# Substitutions in a minibinder against an HPr family protein

The target is the HPr family phosphocarrier protein from a Planctomycetales bacterium.

Target sequence: MASKSGSRIVTVTNPEGLHLRPANALASLAKDFSSAVQVSHRGETVDGKSIMSLATLGAGQGVRLTIFATGEDAEEALDAIEALFADGFGENHDQTQETNQTQVGNDP

Starting binder sequence: SNNLSEEEKLLEKQRERKKRFIPLLEKYFSKEEQKIFLKNYKKPPENPFERFLEILKVAIEITKNEEFRKIAEEMYKEEKKIYEARQ

This is the structural model for those sequences.
Amino acid sequence: MASKSGSRIVTVTNPEGLHLRPANALASLAKDFSSAVQVSHRGETVDGKSIMSLATLGAGQGVRLTIFATGEDAEEALDAIEALFADGFGENHDQTQETNQTQVGNDP
Amino acid sequence: SNNLSEEEKLLEKQRERKKRFIPLLEKYFSKEEQKIFLKNYKKPPENPFERFLEILKVAIEITKNEEFRKIAEEMYKEEKKIYEARQ
């Protein structure tokens, strides 16, 4: 009867903002979950599974968004989406974390 | 506490109309047409009251579906009237 729900605050860190590719990545990830996902920017709330809604939201670099999820897998959806924003939608994470520290014996 | 200005109330209602339109756009556009749309709506107007008008305009220009074009043209006409009445 009752659904799970939650929210997270995330920051758009990638230079292009929440445009085509980040919007596609976010919507595609959100679609992996049965929960309803909403994204809110300064009072405008849109469907987080809609590329078009996300890309037309006008969320540029540095913008803070609130992500809402409601459903049985809401926590998993929020965790995944939070991680996606933290990765900068794949723009900055691979070159900083994996290459730099992967064990070439900086501190043997 | 906070009273929304007349402009803020109008913008809020515009966002509600946009919210109803976007699912229609996704329904009537193929994935290819959606990509073309975003290519043409790459730089949203700086004036927020012009953004939904531009969304509708670009959708009308791209669509090959007569039913959808008619819906979007009706919405554009109404949206334009609301925008101009604010002037």
């Amino acid at each position: 009867m009752a659904s799970k729900s939650g929210s997270r605050i995330v920051t758009v860190t990638n230079p292009e903002g929440l445009h085509l590719r980040p919007a596609n990545a976010l919507a595609s990830l959100a679609k992996d979950f049965s929960s309803a996902v909403q994204v809110s920017h300064r009072g405008e709330t849109v469907d987080g599974k809609s590329i078009m809604s996300l890309a037309t939201l006008g969320a540029g670099q540095g913008v803070r968004l609130t992500i809402f999820a409601t459903g049985e897998d809401a926590e998993e959806a929020l965790d995944a989406i939070e991680a996606l924003f933290a990765d900068g939608f794949g723009e900055n994470h691979d070159q900083t974390q994996e290459t730099n520290q992967t064990q070439v014996g900086n501190d043997p | 506490s906070n009273n929304l200005s007349e402009e803020e109330k109008l913008l809020e209602k515009q966002r509600e109309r946009k919210k109803r339109f976007i699912p229609l756009l996704e329904k009537y556009f193929s994935k290819e047409e959606q990509k073309i749309f975003l290519k043409n709506y790459k730089k949203p107007p700086e004036n927020p009251f012009e953004r939904f008008l531009e969304i509708l305009k670009v959708a009308i220009e791209i669509t090959k579906n007569e039913e959808f074009r008619k819906i979007a043209e009706e919405m554009y006409k109404e949206e334009k009237k609301i925008y101009e009445a604010r002037q």

All structures and binding outcomes here are computed estimates, and none has been measured.

## K42->L

What happens with K42->L, in a loop of the binder?

Predicted affinity falls sharply against the starting design. Binder K42 only grazes target H19, and the leucine version cannot be placed reliably on the target. So faint a contact does not explain so large a loss.

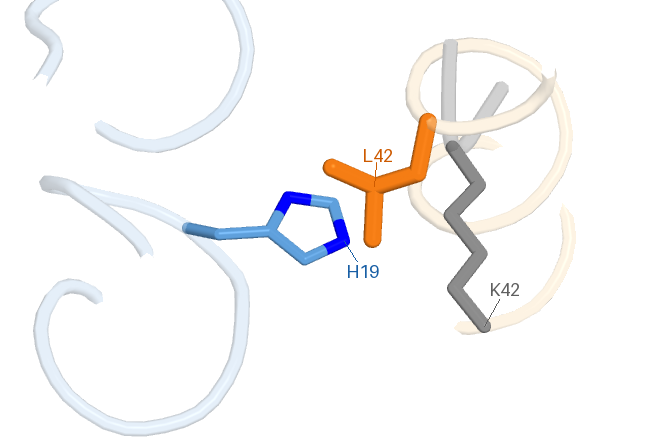
K42->L overlaid on the earlier pose near target H19, with the old side chain gray, the new one orange and the target blue. Only one of the repeated predictions is pictured each time, with dashes for its possible hydrogen bonds; only those that persist from model to model count as bonds in the text.

## I22->A/L25->R/K42->M

How does the binder fare with I22->A/L25->R/K42->M, spanning helix 1 and that loop?

The modelled interface deteriorates greatly, leaving no dependable pose. Binder I22 rests against target M52 and S53, and binder L25 also meets M52. Shrinking one side chain and charging the other probably spoils the methionine's nonpolar cover, although no substitution is tested separately.

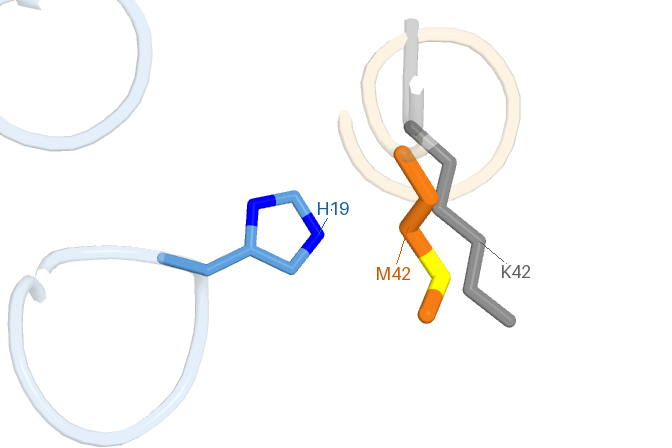
K42->M overlaid on the earlier pose, beside target H19.

## K18->L/L38->S

What does K18->L/L38->S, in helices 1 and 2, do?

It is predicted to impair binding severely, and the new contacts are uncertain. Binder K18 forms a salt bridge with target E44 and hydrogen bonds with target T56, which a leucine side chain cannot do. Binder L38 lies against target L20, M52 and A55, a nonpolar patch poorly suited to small, polar serine. Either loss could matter.

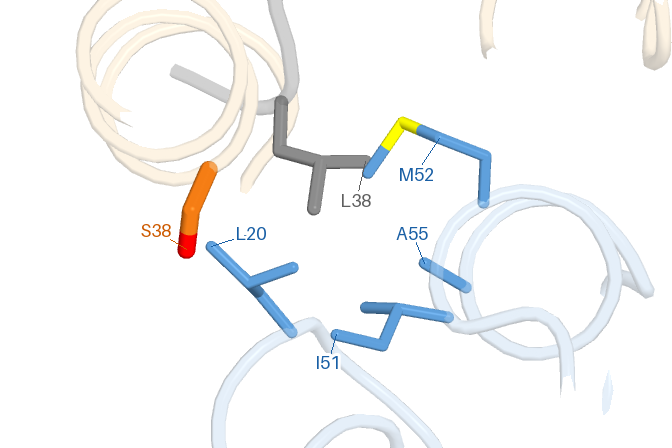
L38->S with target L20, I51, M52 and A55.

## R15->F

What follows from R15->F in helix 1?

Predicted affinity rises greatly, and this design replaces the start as the running best. Binder R15 lies against target E44 and forms a salt bridge with it, whereas F15 covers both G43 and E44. Binder K18 keeps its own bridge to E44 and now packs against it too, while binder P44 reaches target G58. Glycine leaves its backbone accessible, so a flat ring may gain more here than a second positive charge does.

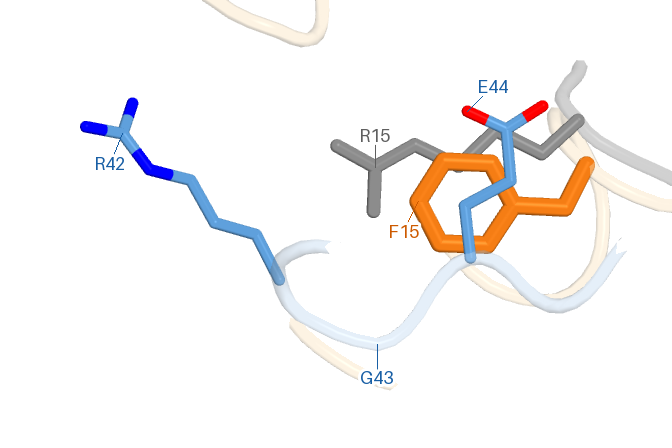
R15->F with target R42, G43 and E44.

## F15->H/K18->R/I22->Q

How does F15->H/K18->R/I22->Q, all in helix 1, compare?

The modelled interface deteriorates badly, and the binder's placement becomes unclear. The ring over target G43 and E44 turns more polar, the lysine linking target E44 and T56 becomes a bulkier arginine, and an amide replaces the hydrocarbon beside target M52. Their effects cannot be separated here.

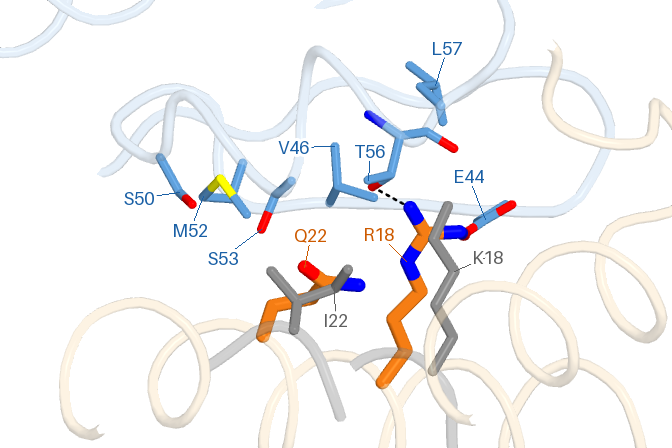
K18->R/I22->Q with target E44, M52, S53, T56 and their neighbours.

## F37->V/E46->Q

What comes of F37->V/E46->Q, in helix 2 and a loop?

Predicted affinity drops steeply, with no trustworthy pose. Binder F37 spans target M52 and T56, while binder E46 has no lasting target contact. Valine's shorter reach is the likelier cause, though removing the loop's charge may contribute.

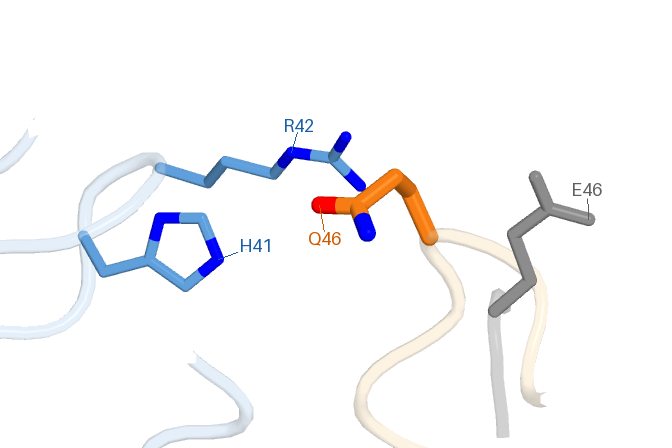
E46->Q overlaid on the earlier pose, with target H41 and R42.

## F15->Y/K35->I/F37->S

Where does F15->Y/K35->I/F37->S, across helices 1 and 2, lead?

It is predicted to impair binding greatly, and the complex is poorly defined. In the running best, binder F15 meets target G43 and E44, and binder K35 meets target L20. Serine removes the F37 ring from target M52 and T56, echoing the previous design, but the other two substitutions may share the blame.

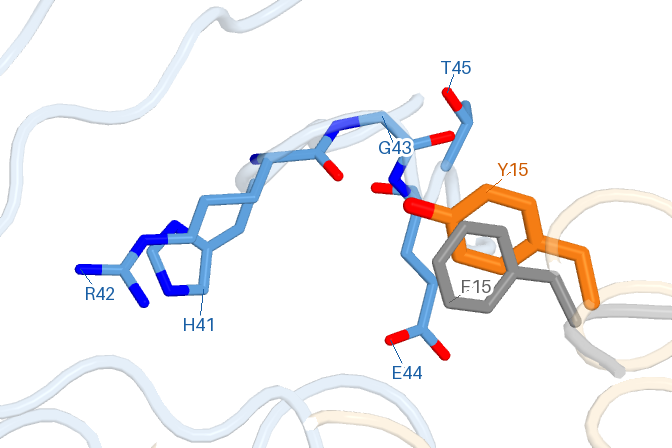
F15->Y overlaid on the earlier pose, along target H41 to T45.

## Y41->D

What is the effect of Y41->D, in the loop after helix 2?

The modelled interface deteriorates sharply. Binder Y41 presses on target T56, whereas D41 merely brushes target A55. Binder K18 also loses a hydrogen bond to T56, and relief of a close approach between positive binder R51 and target R42 does not compensate. A short, charged side chain seems unable to replace the ring's packing.

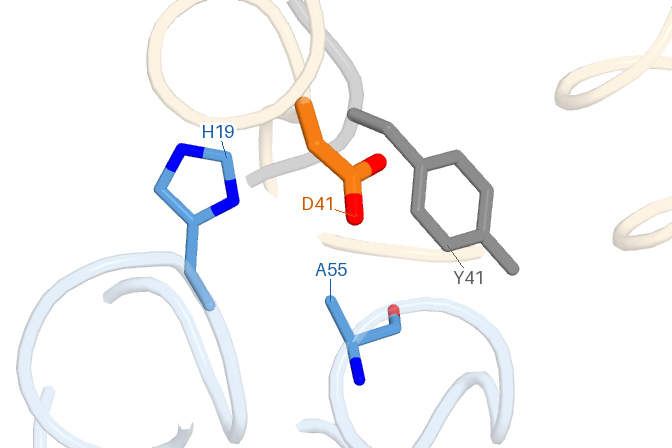
Y41->D with target H19 and A55, the old binder overlaid on the new pose.

## K18->A/Y41->F

How does K18->A/Y41->F, in helix 1 and the same loop, turn out?

Predicted affinity falls far below the running best, and no reliable pose emerges. Alanine cannot reproduce the bonds from binder K18 to target E44 and T56. Phenylalanine keeps the ring that meets target T56 and drops only a hydroxyl, so it looks the milder change, but this pair alone cannot show that.

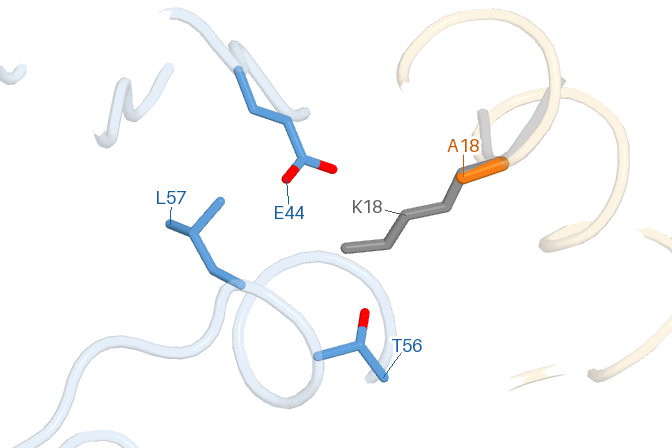
K18->A overlaid on the earlier pose, with target E44, T56 and L57.

## F15->K/K18->L

What if F15->K/K18->L moves the lysine one turn along helix 1?

This is predicted to impair binding severely, leaving the new contacts unresolved. The binder gives up both its ring on target G43 and E44 and the K18 bonds to target E44 and T56. A positive charge nearby is apparently no substitute for that arrangement.

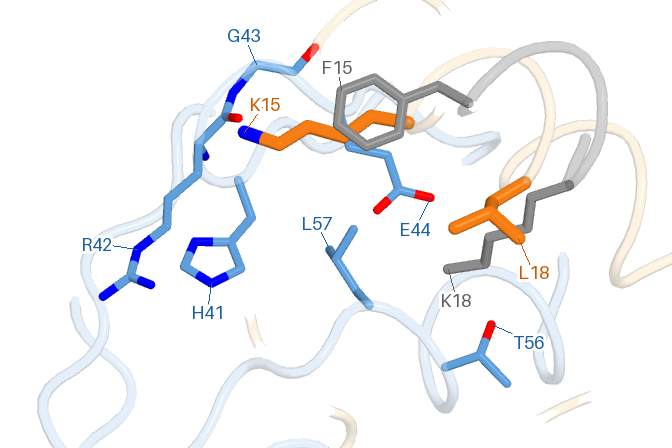
F15->K/K18->L overlaid on the earlier pose, with target G43, E44, T56 and nearby residues.

## Y41->F

What does the loop substitution Y41->F do alone?

Predicted affinity is essentially unchanged, so the R15->F design remains the running best. The ring leaves target T56 and just skims target A55. Binder K18 loses a hydrogen bond to T56, and binder K35 and L38 lose packing on target L20 and A55, respectively. In exchange, binder R51 bonds to target E44 and the T56 backbone, and binder I22 meets target S53.

The hydroxyl thus appears dispensable, which points to K18->A as the damaging half of K18->A/Y41->F.

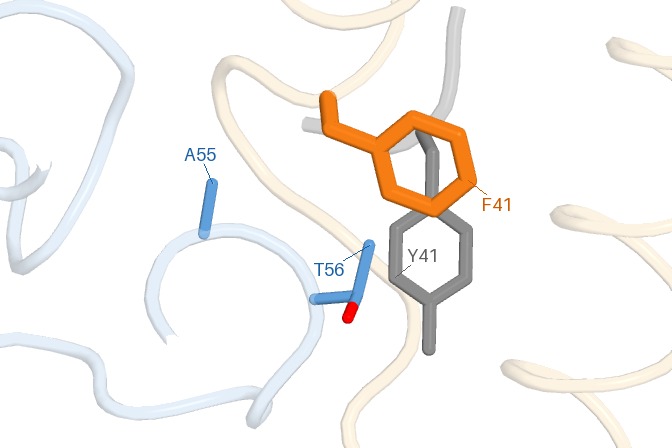
Y41->F with target A55 and T56.

## L10->A/Y41->F/E54->Y

What happens when helices 1 and 3 change as well, in L10->A/Y41->F/E54->Y?

The modelled interface improves, and all three substitutions enter the running best. Binder F41 sits on target T56, as tyrosine does. Binder R51, in helix 3, gains hydrogen bonds to the backbone of target T56 and L57 and packs against L57, while contacts from binder K35, L38 and P44 to target L20, A55 and G58, respectively, disappear.

Binder positions 10 and 54 make no consistent target contact before or after. Since Y41->F alone is neutral, one or both probably help indirectly, perhaps in concert with it.

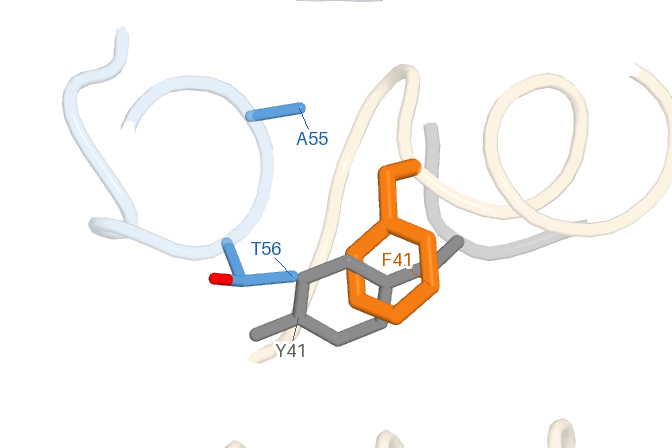
Y41->F beside target A55 and T56, the old binder overlaid on the new pose.

## S5->T

What results from S5->T, early in helix 1?

Predicted affinity stays about level, and the substitution is not kept. Neither serine nor threonine holds a contact with the target, so the extra methyl group presumably has little to act on.

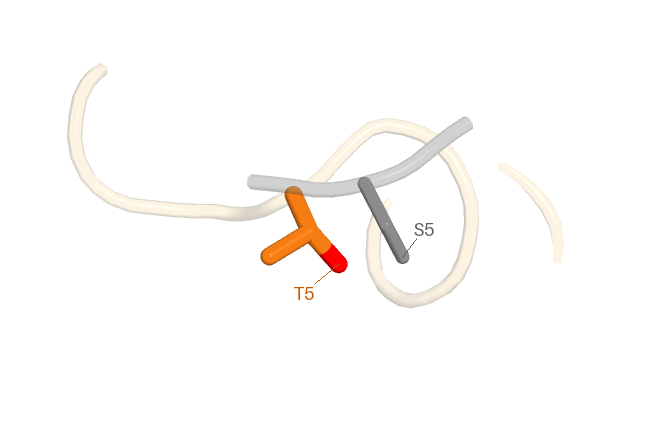
S5->T, with no target residue near enough to draw.

## K39->I/I55->N

How does K39->I/I55->N, in helices 2 and 3, fare?

The modelled interface deteriorates greatly, and the binder cannot be positioned with confidence. Binder K39 hardly reaches target L20, but binder I55 packs against target T56. Threonine has a methyl group as well as a hydroxyl, and asparagine may deprive it of a nonpolar neighbour. An effect of K39->I cannot be excluded.

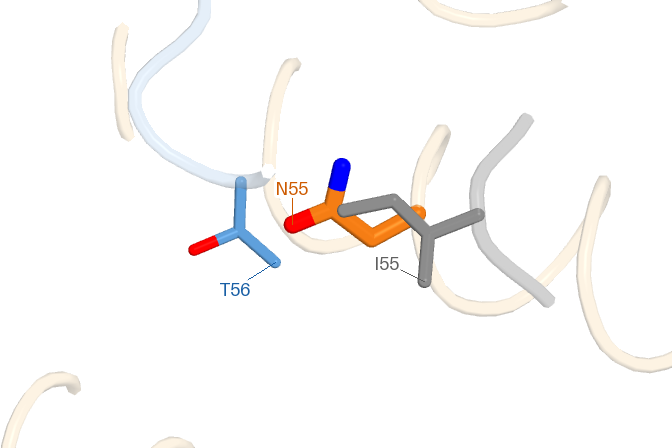
I55->N with target T56.

## I22->V/Q34->I/K42->F

What about I22->V/Q34->I/K42->F, in helix 1, helix 2 and the following loop?

Predicted affinity falls a long way. Binder V22 keeps isoleucine's contact with target M52 but loses S53, and binder I34 only skims the M52 that glutamine packs against. Binder F42 rests on target E16, where lysine lightly touches E16 and H19. Thinner packing around M52 and the loss of a positive charge near E16 are both plausible causes.

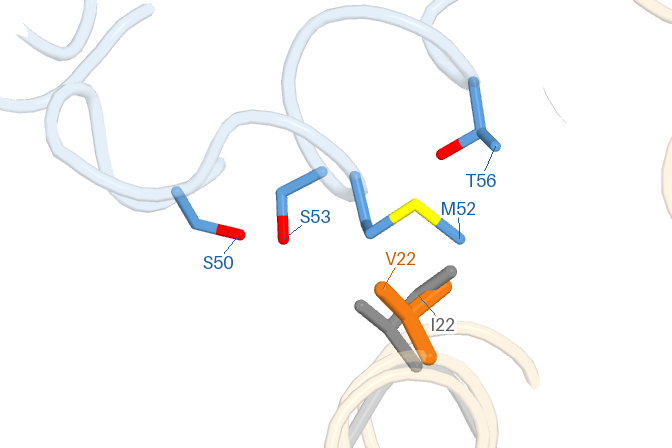
I22->V with target S50, M52, S53 and T56.

## I22->Q

What does I22->Q, in helix 1, do by itself?

It is predicted to impair binding greatly, with no convincing pose left. Binder I22 fits against target M52 and S53, and a flexible, polar glutamine probably cannot supply the same nonpolar surface. This substitution might also have been enough to undo F15->H/K18->R/I22->Q.

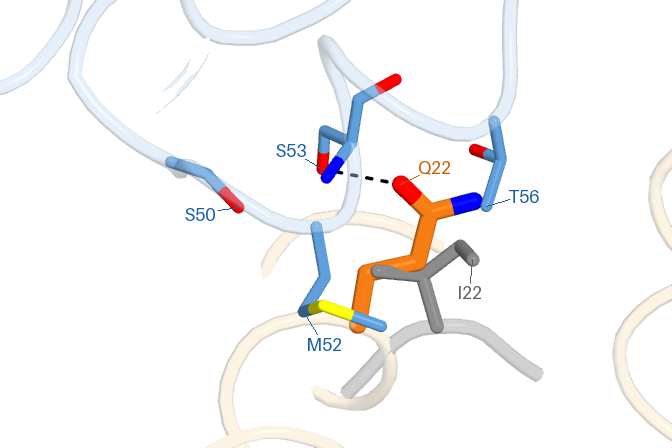
I22->Q with target S50, M52, S53 and T56.

## F15->N/K19->T/L38->W

How does the binder respond to F15->N/K19->T/L38->W, in helices 1 and 2?

Predicted affinity plunges, and the bound arrangement is uncertain. Asparagine removes the ring from target G43 and E44, while binder K19 has only a glancing contact with target T45 to lose. Tryptophan may be too bulky where binder L38 nestles among target L20, I51 and M52. No single cause is isolated.

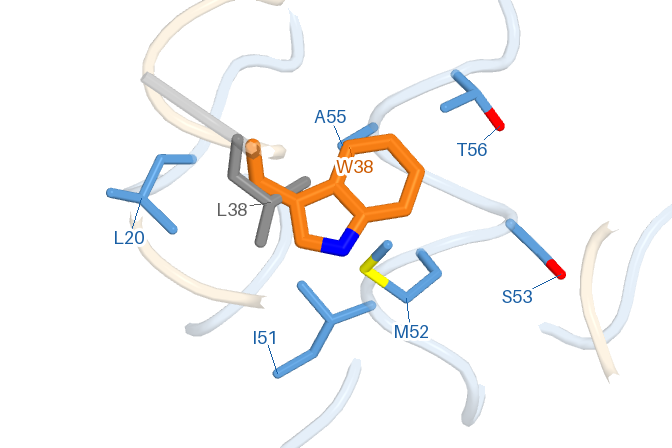
L38->W overlaid on the earlier pose, with target L20, I51, M52 and surrounding residues.

## Q14->V/F29->L

What comes of Q14->V/F29->L, in helix 1 and the loop after it?

The pair is predicted to improve binding, and both substitutions are kept. Binder position 14 has no stable target contact in either form, and binder L29, like F29, only brushes target M52. Binder K42 gains a salt bridge with target E16, which may reflect a subtle repositioning. The substituted residues' own contacts do not explain the gain.

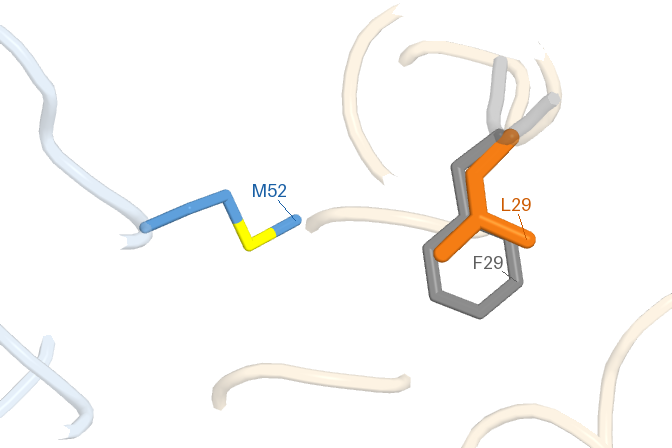
F29->L with target M52.

## The design with L10->A/Q14->V/R15->F/F29->L/Y41->F/E54->Y

This is the best design overall, with a confidently modelled interface and predicted binding far better than the start.

Final binder sequence: SNNLSEEEKALEKVFERKKRFIPLLEKYLSKEEQKIFLKNFKKPPENPFERFLYILKVAIEITKNEEFRKIAEEMYKEEKKIYEARQ

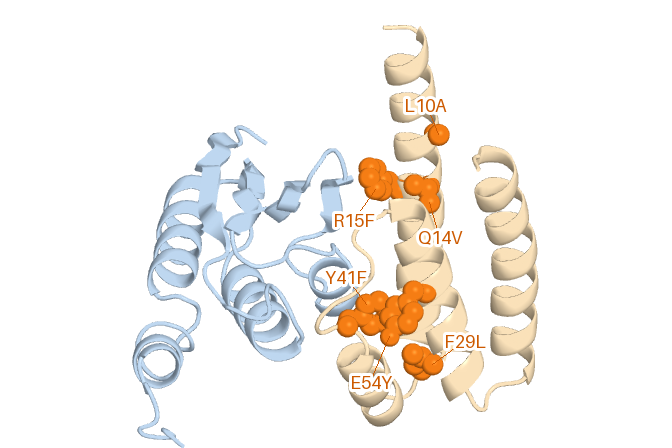
The whole final complex, with the target pale blue, the binder pale orange and side chains that differ from the start as orange spheres.

## What this target wants from a binder

The predictions favor a largely nonpolar enclosure for target M52, built from binder I22, L25, F37 and L38. Binder Q34 and E26 complete it, with E26 hydrogen bonding to target S50, and L38 also covers target L20.

Around target T56, they favor hydrophobic packing from binder F37, I55 and an aromatic ring at position 41. Long, positive side chains supply the polar bonds: binder K18 and R51 each link target E44 with T56, and binder K42 pairs with target E16. At binder position 15, over target G43 and E44, phenylalanine is favored over arginine.

The clearest things to avoid in the binder, each tested alone, are glutamine at 22, aspartate at 41 and leucine at 42. Combined substitutions also argue against replacing K18 and, less directly, against shrinking F37, making I55 polar or greatly resizing L38. Positions without direct contacts remain worth exploring, since they feature in designs with higher predicted affinity.